The target was the large polyvalent protein associated domain-containing protein from Eubacteriales.

Target sequence: MMDFMKACDLARNIFVKRDYKDGLCEIFDSGDRWIFFGRIFEEGVVEYGNCPVTVDKETGQCEDFPISDIQNYDLYYESKPIKVPSEYVIKD

Starting antibody Fv, with the heavy and light chains each numbered sequentially: VH: EVKLEESGGGLVQAGGSMKLSCVASGFKISEYTINWVRQSPEKGLEWVAEIKSKSEGSATHYAESVKGRFSISRDDSRSTVYLQMNNLRAEDTGIYYCTRAKSAFWNDPAYWGQGTSVTVSS VL: DIVLTQSPASLAVSPGQRATISCRPSESIKDDDIIYLNWFQQKPGQPPKLLIYAASRLKSGVPARFTGSGSGTDFSLNIHPMEEDDIAMYFCQQYLEDPVTFGGGTKLEIK

The two are predicted to dock like this:
């Protein structure tokens, strides 16, 4: 089983590599995977192109999670929120 | 678990004022958009006002029918959103709900309080 | 604002029969693969309860006799077979664009 805090690190590093803000905005538990949301900009522009990532709880595999895909939308919509650990909260 | 509880409703004369409260538990109220939605037999469900998350500048928006008369605000330390209603009219009569979306990135009414009843007598 | 025209305003259906409720948005509420339409059930004295999201996706815990369908600007909620427990107010709701807007509602009764 993948460690949750390690999964947070993986997702944060992916977001930093994409030039998103450093940190995590929201986390959801979908059963087999954690779903991580990041934040692109704070300039009051709609966050087009913001793509969540998943981390598989068993393998640690990371995948893009475009919410506009109906299969991903279902998984997200039925998922349960998890509190973002304080060290991963986006600094504003 | 996410919970929302409205209070402060009752009977008020037309032209009067009333302040509604929405107490949140199970989440940080400043991280989400909070909406007020009202319901009457004549108009059904009607969006009233919103206050955006702190990261979105806590921006407020109002339905045209209440603009200039209603004011939404948030007290993070009390985990409470308020709706100050001034110059009330008969058409403001209804059940007032506060709502929250599932995610900070959506504005769907996924969580609802139980509502507080407002009656404006003429 | 996107206006949702819901019909009929009132519907009486015998137990075991099919109830069909229509919702017509004033413009498309689809972005990419997602149709931003919800269906709610509201029983007296209770807040609305989500039944269907994304026009056709059944919320967990909702009986399979509820079916959402449609495309473009024509959507429907079907209840088959109709049961006494289904007596309620039903309304559609969109959240593609702010402000969120609701259909006028349909009161469903036993015939």
């Amino acid at each position: 089983m993948m460690d949750f805090m390690k999964a947070c690190d993986l997702a944060r590093n992916i977001f930093v590599k994409r030039d998103y803000k450093d940190g995590l905005c929201e986390i959801f538990d979908s059963g087999d995977r954690w779903i991580f949301f990041g934040r692109i900009f704070e300039e009051g522009v709609v966050e087009y192109g913001n793509c969540p990532v998943t981390v598989d709880k068993e393998t640690g595999q990371c995948e893009d999670f475009p919410i506009s895909d109906i299969q991903n939308y279902d998984l997200y919509y039925e998922s349960k929120p998890i509190k973002v650990p304080s060290e991963y909260v986006i600094k504003d | 678990e996410v919970k929302l509880e409205e209070s402060g409703g009752g009977l008020v004369q037309a032209g009067g004022s009333m302040k509604l409260s929405c107490v949140a538990s199970g989440f940080k109220i400043s991280e989400y958009t909070i909406n007020w939605v009202r319901q009457s037999p004549e108009k059904g469900l009607e969006w009233v006002a919103e206050i955006k998350s702190k990261s979105e500048g806590s921006a407020t928006h109002y339905a045209e029918s209440v603009k200039g008369r209603f004011s939404i605000s948030r007290d993070d330390s009390r985990s409470t959103v308020y709706l100050q209603m001034n110059n009330l009219r008969a058409e403001d009569t209804g059940i007032y709900y506060c709502t929250r979306a599932k995610s900070a990135f959506w504005n769907d009414p996924a969580y609802w309080g139980q509502g507080t009843s407002v009656t404006v007598s003429s | 604002d996107i206006v949702l025209t819901q019909s009929p305003a009132s519907l009486a259906v015998s137990p075991g029969q099919r109830a069909t409720i229509s919702c017509r948005p004033s413009e498309s509420i689809k972005d990419d693969d997602i149709i931003y339409l919800n269906w709610f059930q509201q029983k007296p004295g209770q807040p609305p309860k989500l039944l269907i999201y994304a026009a056709s996706r059944l919320k967990s815990g909702v009986p399979a006799r509820f079916t959402g369908s449609g495309s473009g600007t024509d959507f429907s909620l079907n209840i088959h077979p109709m049961e006494e427990d289904d007596i309620a107010m039903y309304f559609c709701q969109q959240y593609l664009e702010d402000p969120v807007t609701f259909g006028g509602g349909t009161k469903l009764e036993i015939k």

All structures and binding effects described here were predicted by computer, not measured in a laboratory.

The first trial was heavy S103A + light D33E. Heavy S103 had hydrogen-bonded to target E26 and rested against Y76, while light D33 sat near the like-charged target D69. The pair came out ahead in the prediction and became the parent sequence. Heavy A103 lay against target F37 and Y76, aromatic surroundings that may suit a methyl group better than a hydroxyl. The charge mismatch remained with light E33, and heavy F105 lost touch with target C25 and F37.

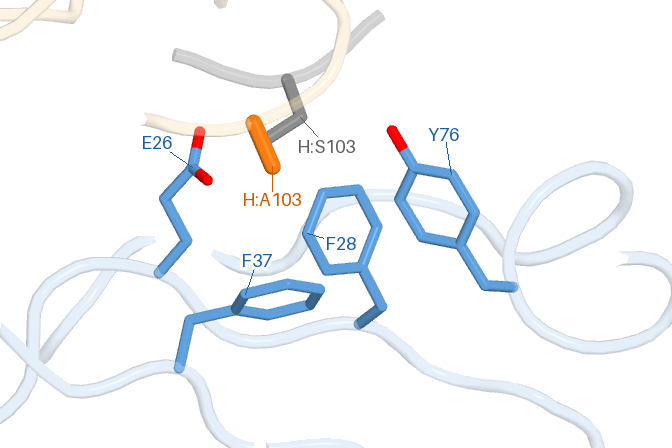
Heavy S103A near target E26, F28, F37 and Y76, with the old side chain gray, the new one orange and target residues blue. Here and below, any dashes link polar atoms that lie close in one sampled model; the text goes by what most predictions agree on, which may be fewer bonds.

Trial 2 made heavy E31Q + heavy N107Y + light R57Q. Heavy E31 had a salt bridge to target R39, heavy N107 had no lasting contact, and light R57 touched target I70 and paired with D74. The modelled interaction got much weaker, with no reliable placement. Removing salt bridges from both chains may have contributed.

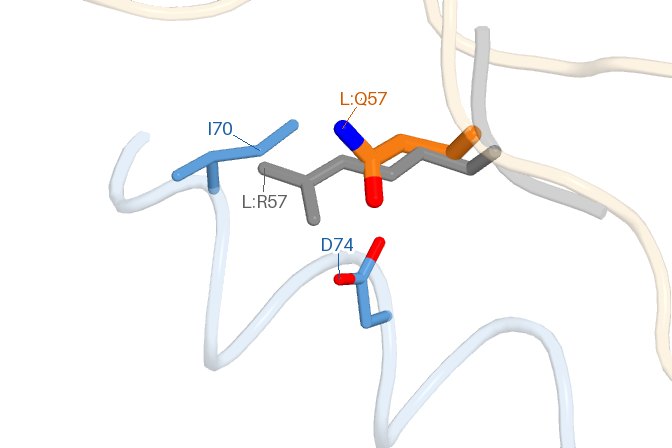
Light R57Q with target I70 and D74.

In trial 3, heavy K28R + light Y53L, the lysine had only grazed target I90, whereas the tyrosine lay against target Y73, D74 and Y77 and hydrogen-bonded to D74. This variant was expected to be a far weaker binder, and its position was uncertain. Leucine lacks both ring and hydroxyl, making it the likelier cause.

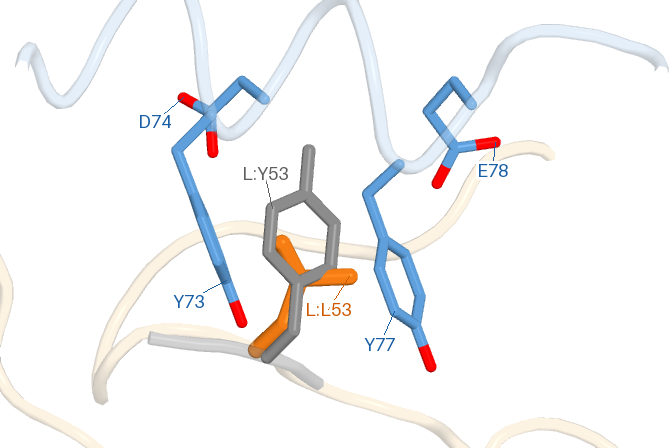
Light Y53L with target Y73, D74, Y77 and E78.

Trial 4 combined heavy K28T + heavy E31Q + heavy A101P. Of the old residues, only heavy E31 had a firm contact, with target R39. The variant fell far behind in the prediction and found no convincing pose. Proline may have distorted CDR-H3, although its effect was not isolated.

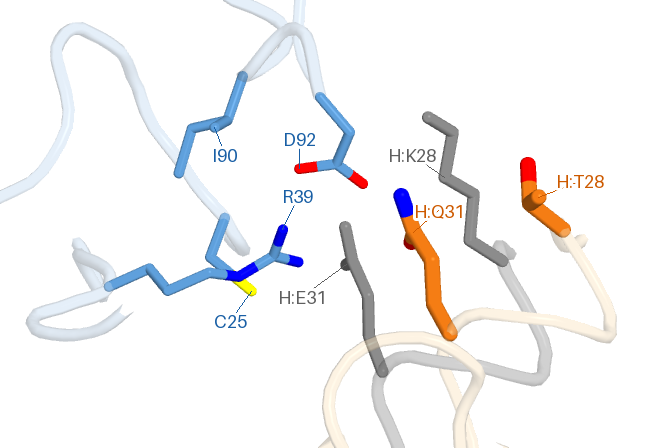
Heavy E31Q + heavy K28T with target C25, R39, I90 and D92.

Trial 5, heavy F105Y + heavy D108T, replaced a ring resting on target R39 and a carboxylate hydrogen-bonded to target Y77. It was predicted to diminish binding. Heavy Y105 contacted target F37 and N50 instead, and heavy T108 merely brushed target Y73 and Y77, perhaps too little to offset the lost bond.

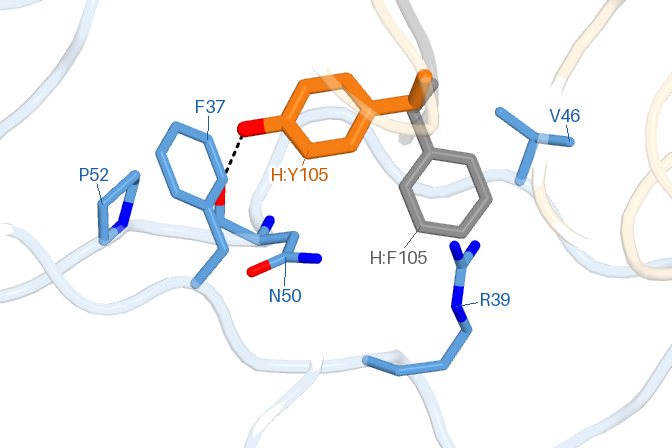
Heavy F105Y with target F37, R39 and N50.

Trial 6 introduced heavy E56Y + heavy K102V + heavy D108W. Heavy E56 had no steady partner, and heavy D108 bonded to target Y77. Heavy K102 ran along target F28, Y76 and Y77 and hydrogen-bonded to the backbone of Y77 and S79. The modelled interaction weakened sharply, leaving no trustworthy arrangement. Valine probably could not match lysine's long hydrocarbon stem and bonding tip.

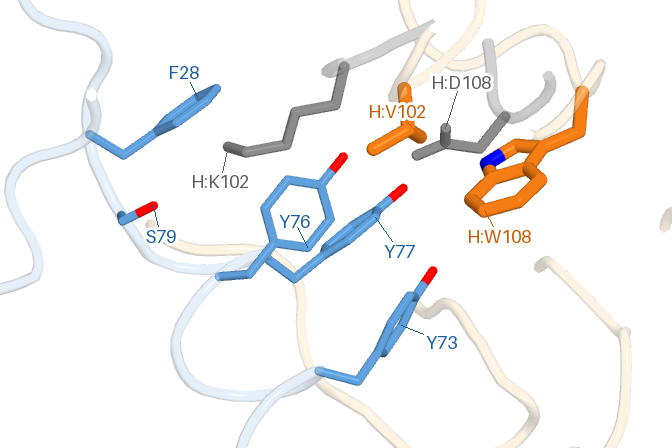
Heavy K102V + heavy D108W laid onto the parent's pose, with target F28, Y76, Y77 and S79.

Heavy E56Q + light Y53D + light S60P made up trial 7. Besides the unengaged heavy E56, it changed the tyrosine on target Y73, D74 and Y77 and a serine whose backbone and side chain bonded to target E78. A much weaker binder was expected, without a dependable pose. Aspartate may have repelled target D74, and proline has no backbone NH to donate.

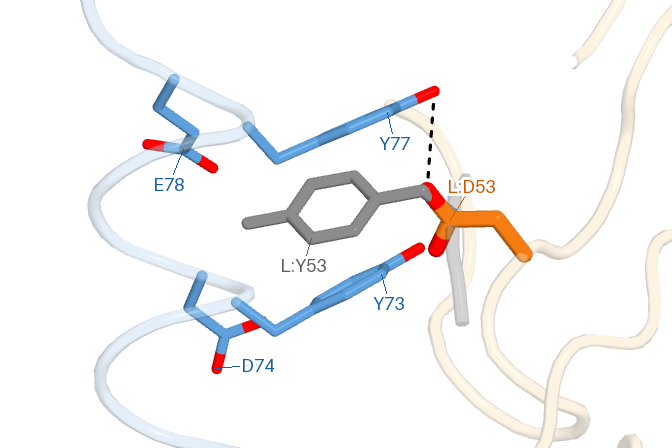
Light Y53D with target Y73, D74, Y77 and E78.

Trial 8 was heavy K28I + heavy E31Q + heavy W106T. These residues had, respectively, grazed target I90, paired with target R39 and lain against target I67 and Y73. The combination was predicted to boost binding and became the parent sequence. Heavy Q31 hydrogen-bonded to the backbone of target I90, heavy I28 brushed target V89, and heavy T106 brushed target Y76. Heavy F105 traded target R39 for F37 and I67. The new bond and repacking may have helped, and the earlier setbacks with E31Q evidently depended on its companions.

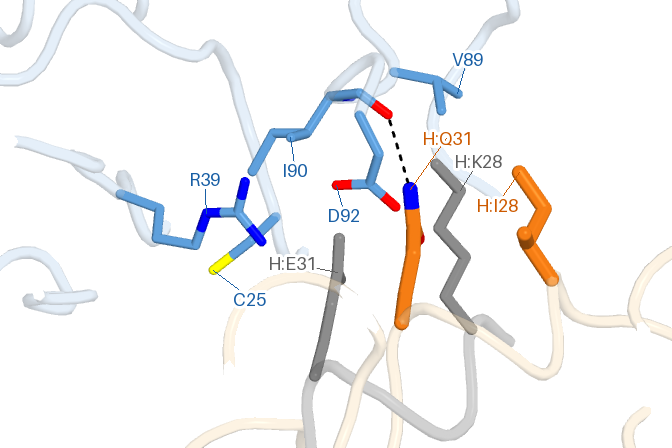
Heavy E31Q + heavy K28I with target R39, V89, I90 and D92.

Trial 9 tested heavy K102V + heavy A104M + light S60R. The lysine lay along target F28, Y76 and Y77, the alanine touched target Y48 and bonded through its backbone to E26, and the serine held target E78. The variant came out far behind in the prediction, with its placement unresolved. Shortening the lysine was again a suspect, though either larger residue might have crowded the site.

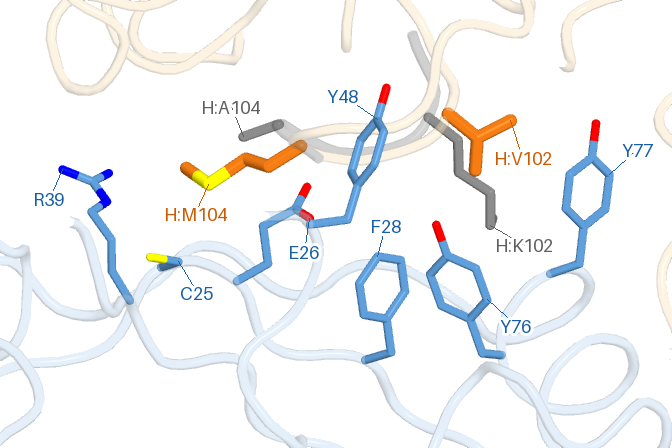
Heavy K102V + heavy A104M with target E26, F28, Y48, Y76 and Y77.

In trial 10, heavy Q31E + heavy A103G, the glutamine had bonded to the backbone of target I90 and the alanine had rested on target E26. Predicted binding diminished greatly. Heavy E31 found no stable partner, and heavy G103 only skimmed target E26, F28 and Y76. Glutamate lacks glutamine's hydrogen-bond donor, and glycine may have loosened the loop.

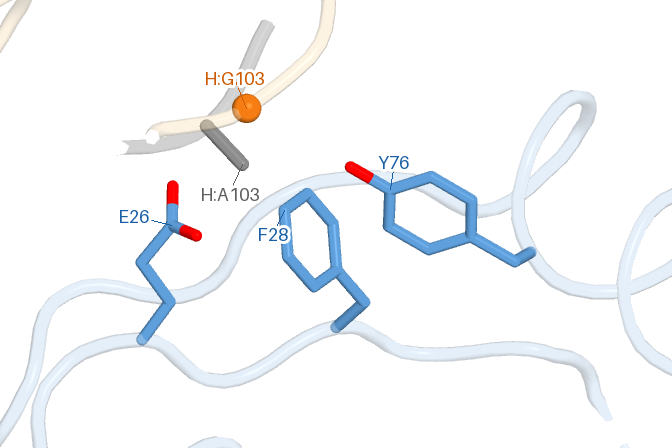
Heavy A103G with target E26, F28 and Y76.

Trial 11 made heavy Y111R + light D32L + light Y53F. Heavy Y111 had grazed target P81, light D32 had touched target S68, and light Y53 had hydrogen-bonded to target D74 and E78. The modelled interaction got much weaker. Light F53 kept the ring contacts but lost those bonds, suggesting that the hydroxyl mattered. The other new residues made only glancing contact, and heavy Q31 and S55 lost their bonds to target I90 and R39.

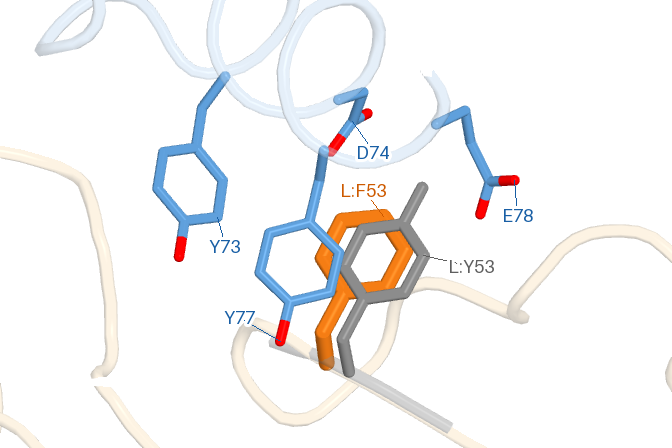
Light Y53F with target Y73, D74, Y77 and E78.

Trial 12, heavy D108L + light R57L, removed a hydrogen bond to target Y77 and a salt bridge to target D74. It came out behind in the prediction. Heavy L108 settled against target Y73 and Y77, and light L57 against target I70 and D74, while heavy Q31 lost its bond. Nonpolar contact apparently did not repay the polar losses.

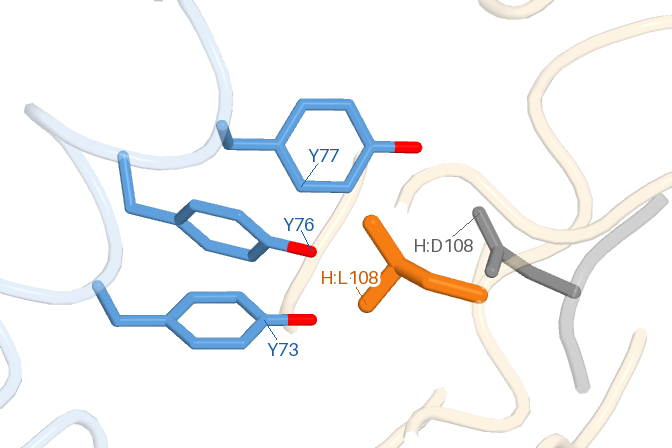
Heavy D108L with target Y73, Y76 and Y77.

For trial 13, heavy Y32N + heavy Y111R, the first tyrosine had leaned on and hydrogen-bonded to target E26, and the second had brushed target P81. The variant was expected to be a far weaker binder and could not be placed reliably. Asparagine may have been too short to reach target E26, though Y111R had also accompanied a large loss before.

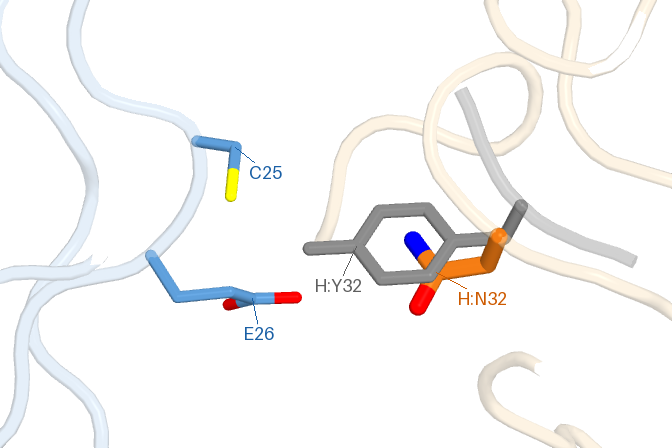
Heavy Y32N laid onto the parent's pose, with target C25 and E26.

Trial 14 paired heavy S55A + light Y95R, whose old residues hydrogen-bonded to target R39 and Y73, respectively. The modelled interaction got much stronger, and this became the parent sequence. Light R95 kept the bond to target Y73, while heavy A55 only grazed target R39 and E42. Light Y36 gained contact with target Y73, and heavy K102 bonded to the backbone of target Y76. However, heavy D108, light E33 and light K59 lost polar links to target Y77, I70 and E78. Arginine may have suited this acid-rich target, but the contacts did not clearly explain so large a gain.

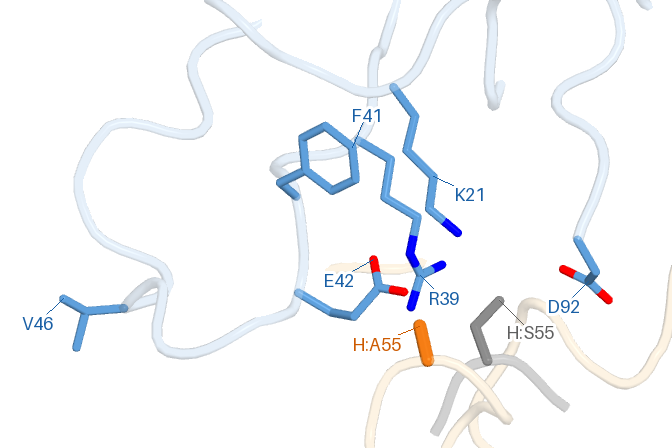
Heavy S55A with target R39, F41 and E42.

Trial 15 was heavy S30R + heavy D108W + light L58R. The serine had hydrogen-bonded to target D92, the aspartate had skimmed target Y76 and Y77, and the leucine had grazed target E78. Binding was predicted to diminish steeply, and no credible pose emerged. All the new side chains were larger, so crowding was plausible.

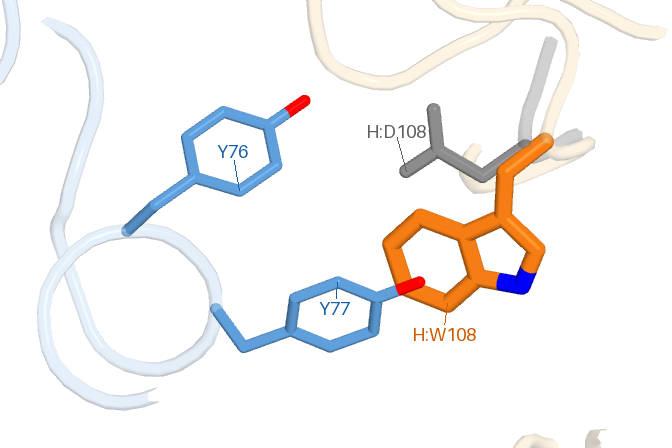
Heavy D108W with target Y76 and Y77.

In trial 16, light E33K + light Y53I, the glutamate had brushed target I70, and the tyrosine still lay on target Y73, D74 and Y77, bonded to D74. The pair landed far behind in the prediction, with an uncertain orientation. Losing the tyrosine's ring and hydroxyl was the likelier reason.

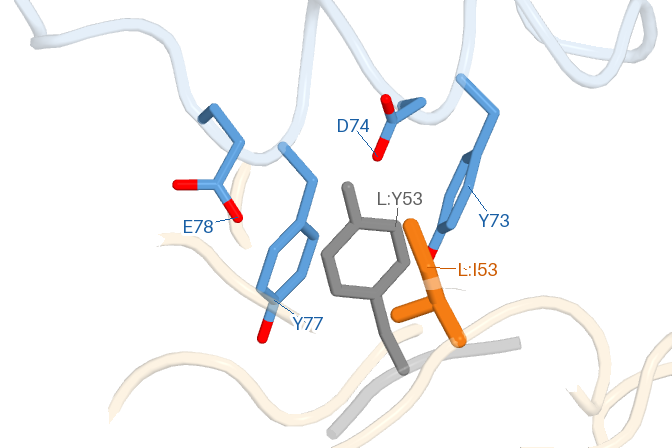
Light Y53I with target Y73, D74, Y77 and E78.

The best design came from trial 14 and was expected to be a much stronger binder than the start, with a confidently modelled interface. It carried heavy K28I + E31Q + S55A + S103A + W106T and light D33E + Y95R.

Final sequence: VH: EVKLEESGGGLVQAGGSMKLSCVASGFIISQYTINWVRQSPEKGLEWVAEIKSKAEGSATHYAESVKGRFSISRDDSRSTVYLQMNNLRAEDTGIYYCTRAKAAFTNDPAYWGQGTSVTVSS VL: DIVLTQSPASLAVSPGQRATISCRPSESIKDDEIIYLNWFQQKPGQPPKLLIYAASRLKSGVPARFTGSGSGTDFSLNIHPMEEDDIAMYFCQQRLEDPVTFGGGTKLEIK

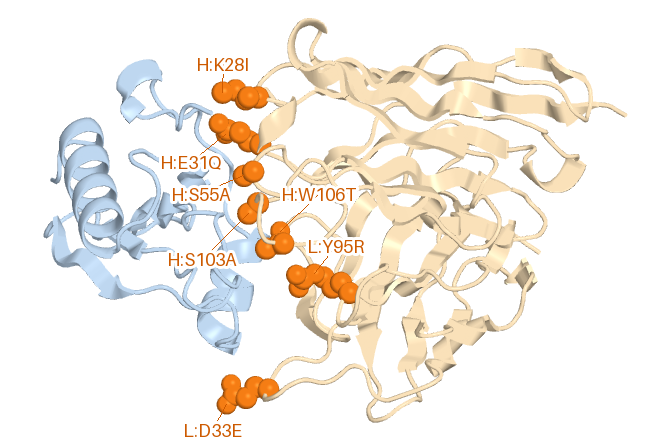
The final complex, with the target pale blue, the binder pale orange and side chains differing from the start as orange spheres.

Because replacements always came in groups, the lessons for single positions are inferences. The predictions favored a light chain that covered the target's helical Y73, D74 and Y77 and supplied hydrogen-bond donors to its acids: tyrosine at light 53 and arginine at light 57 for target D74, serine at light 60 for target E78, and arginine at light 95 for target Y73. On the heavy chain, they favored a long lysine at 102 along target F28 and Y76, small alanines at 103 and 104 near target F37 and E26, tyrosine at 32 for target E26, and glutamine at 31 for the backbone of target I90. They argued against replacing light Y53, even with phenylalanine, shortening heavy K102, removing the charge of light R57, or putting bulky hydrophobic residues at heavy 108.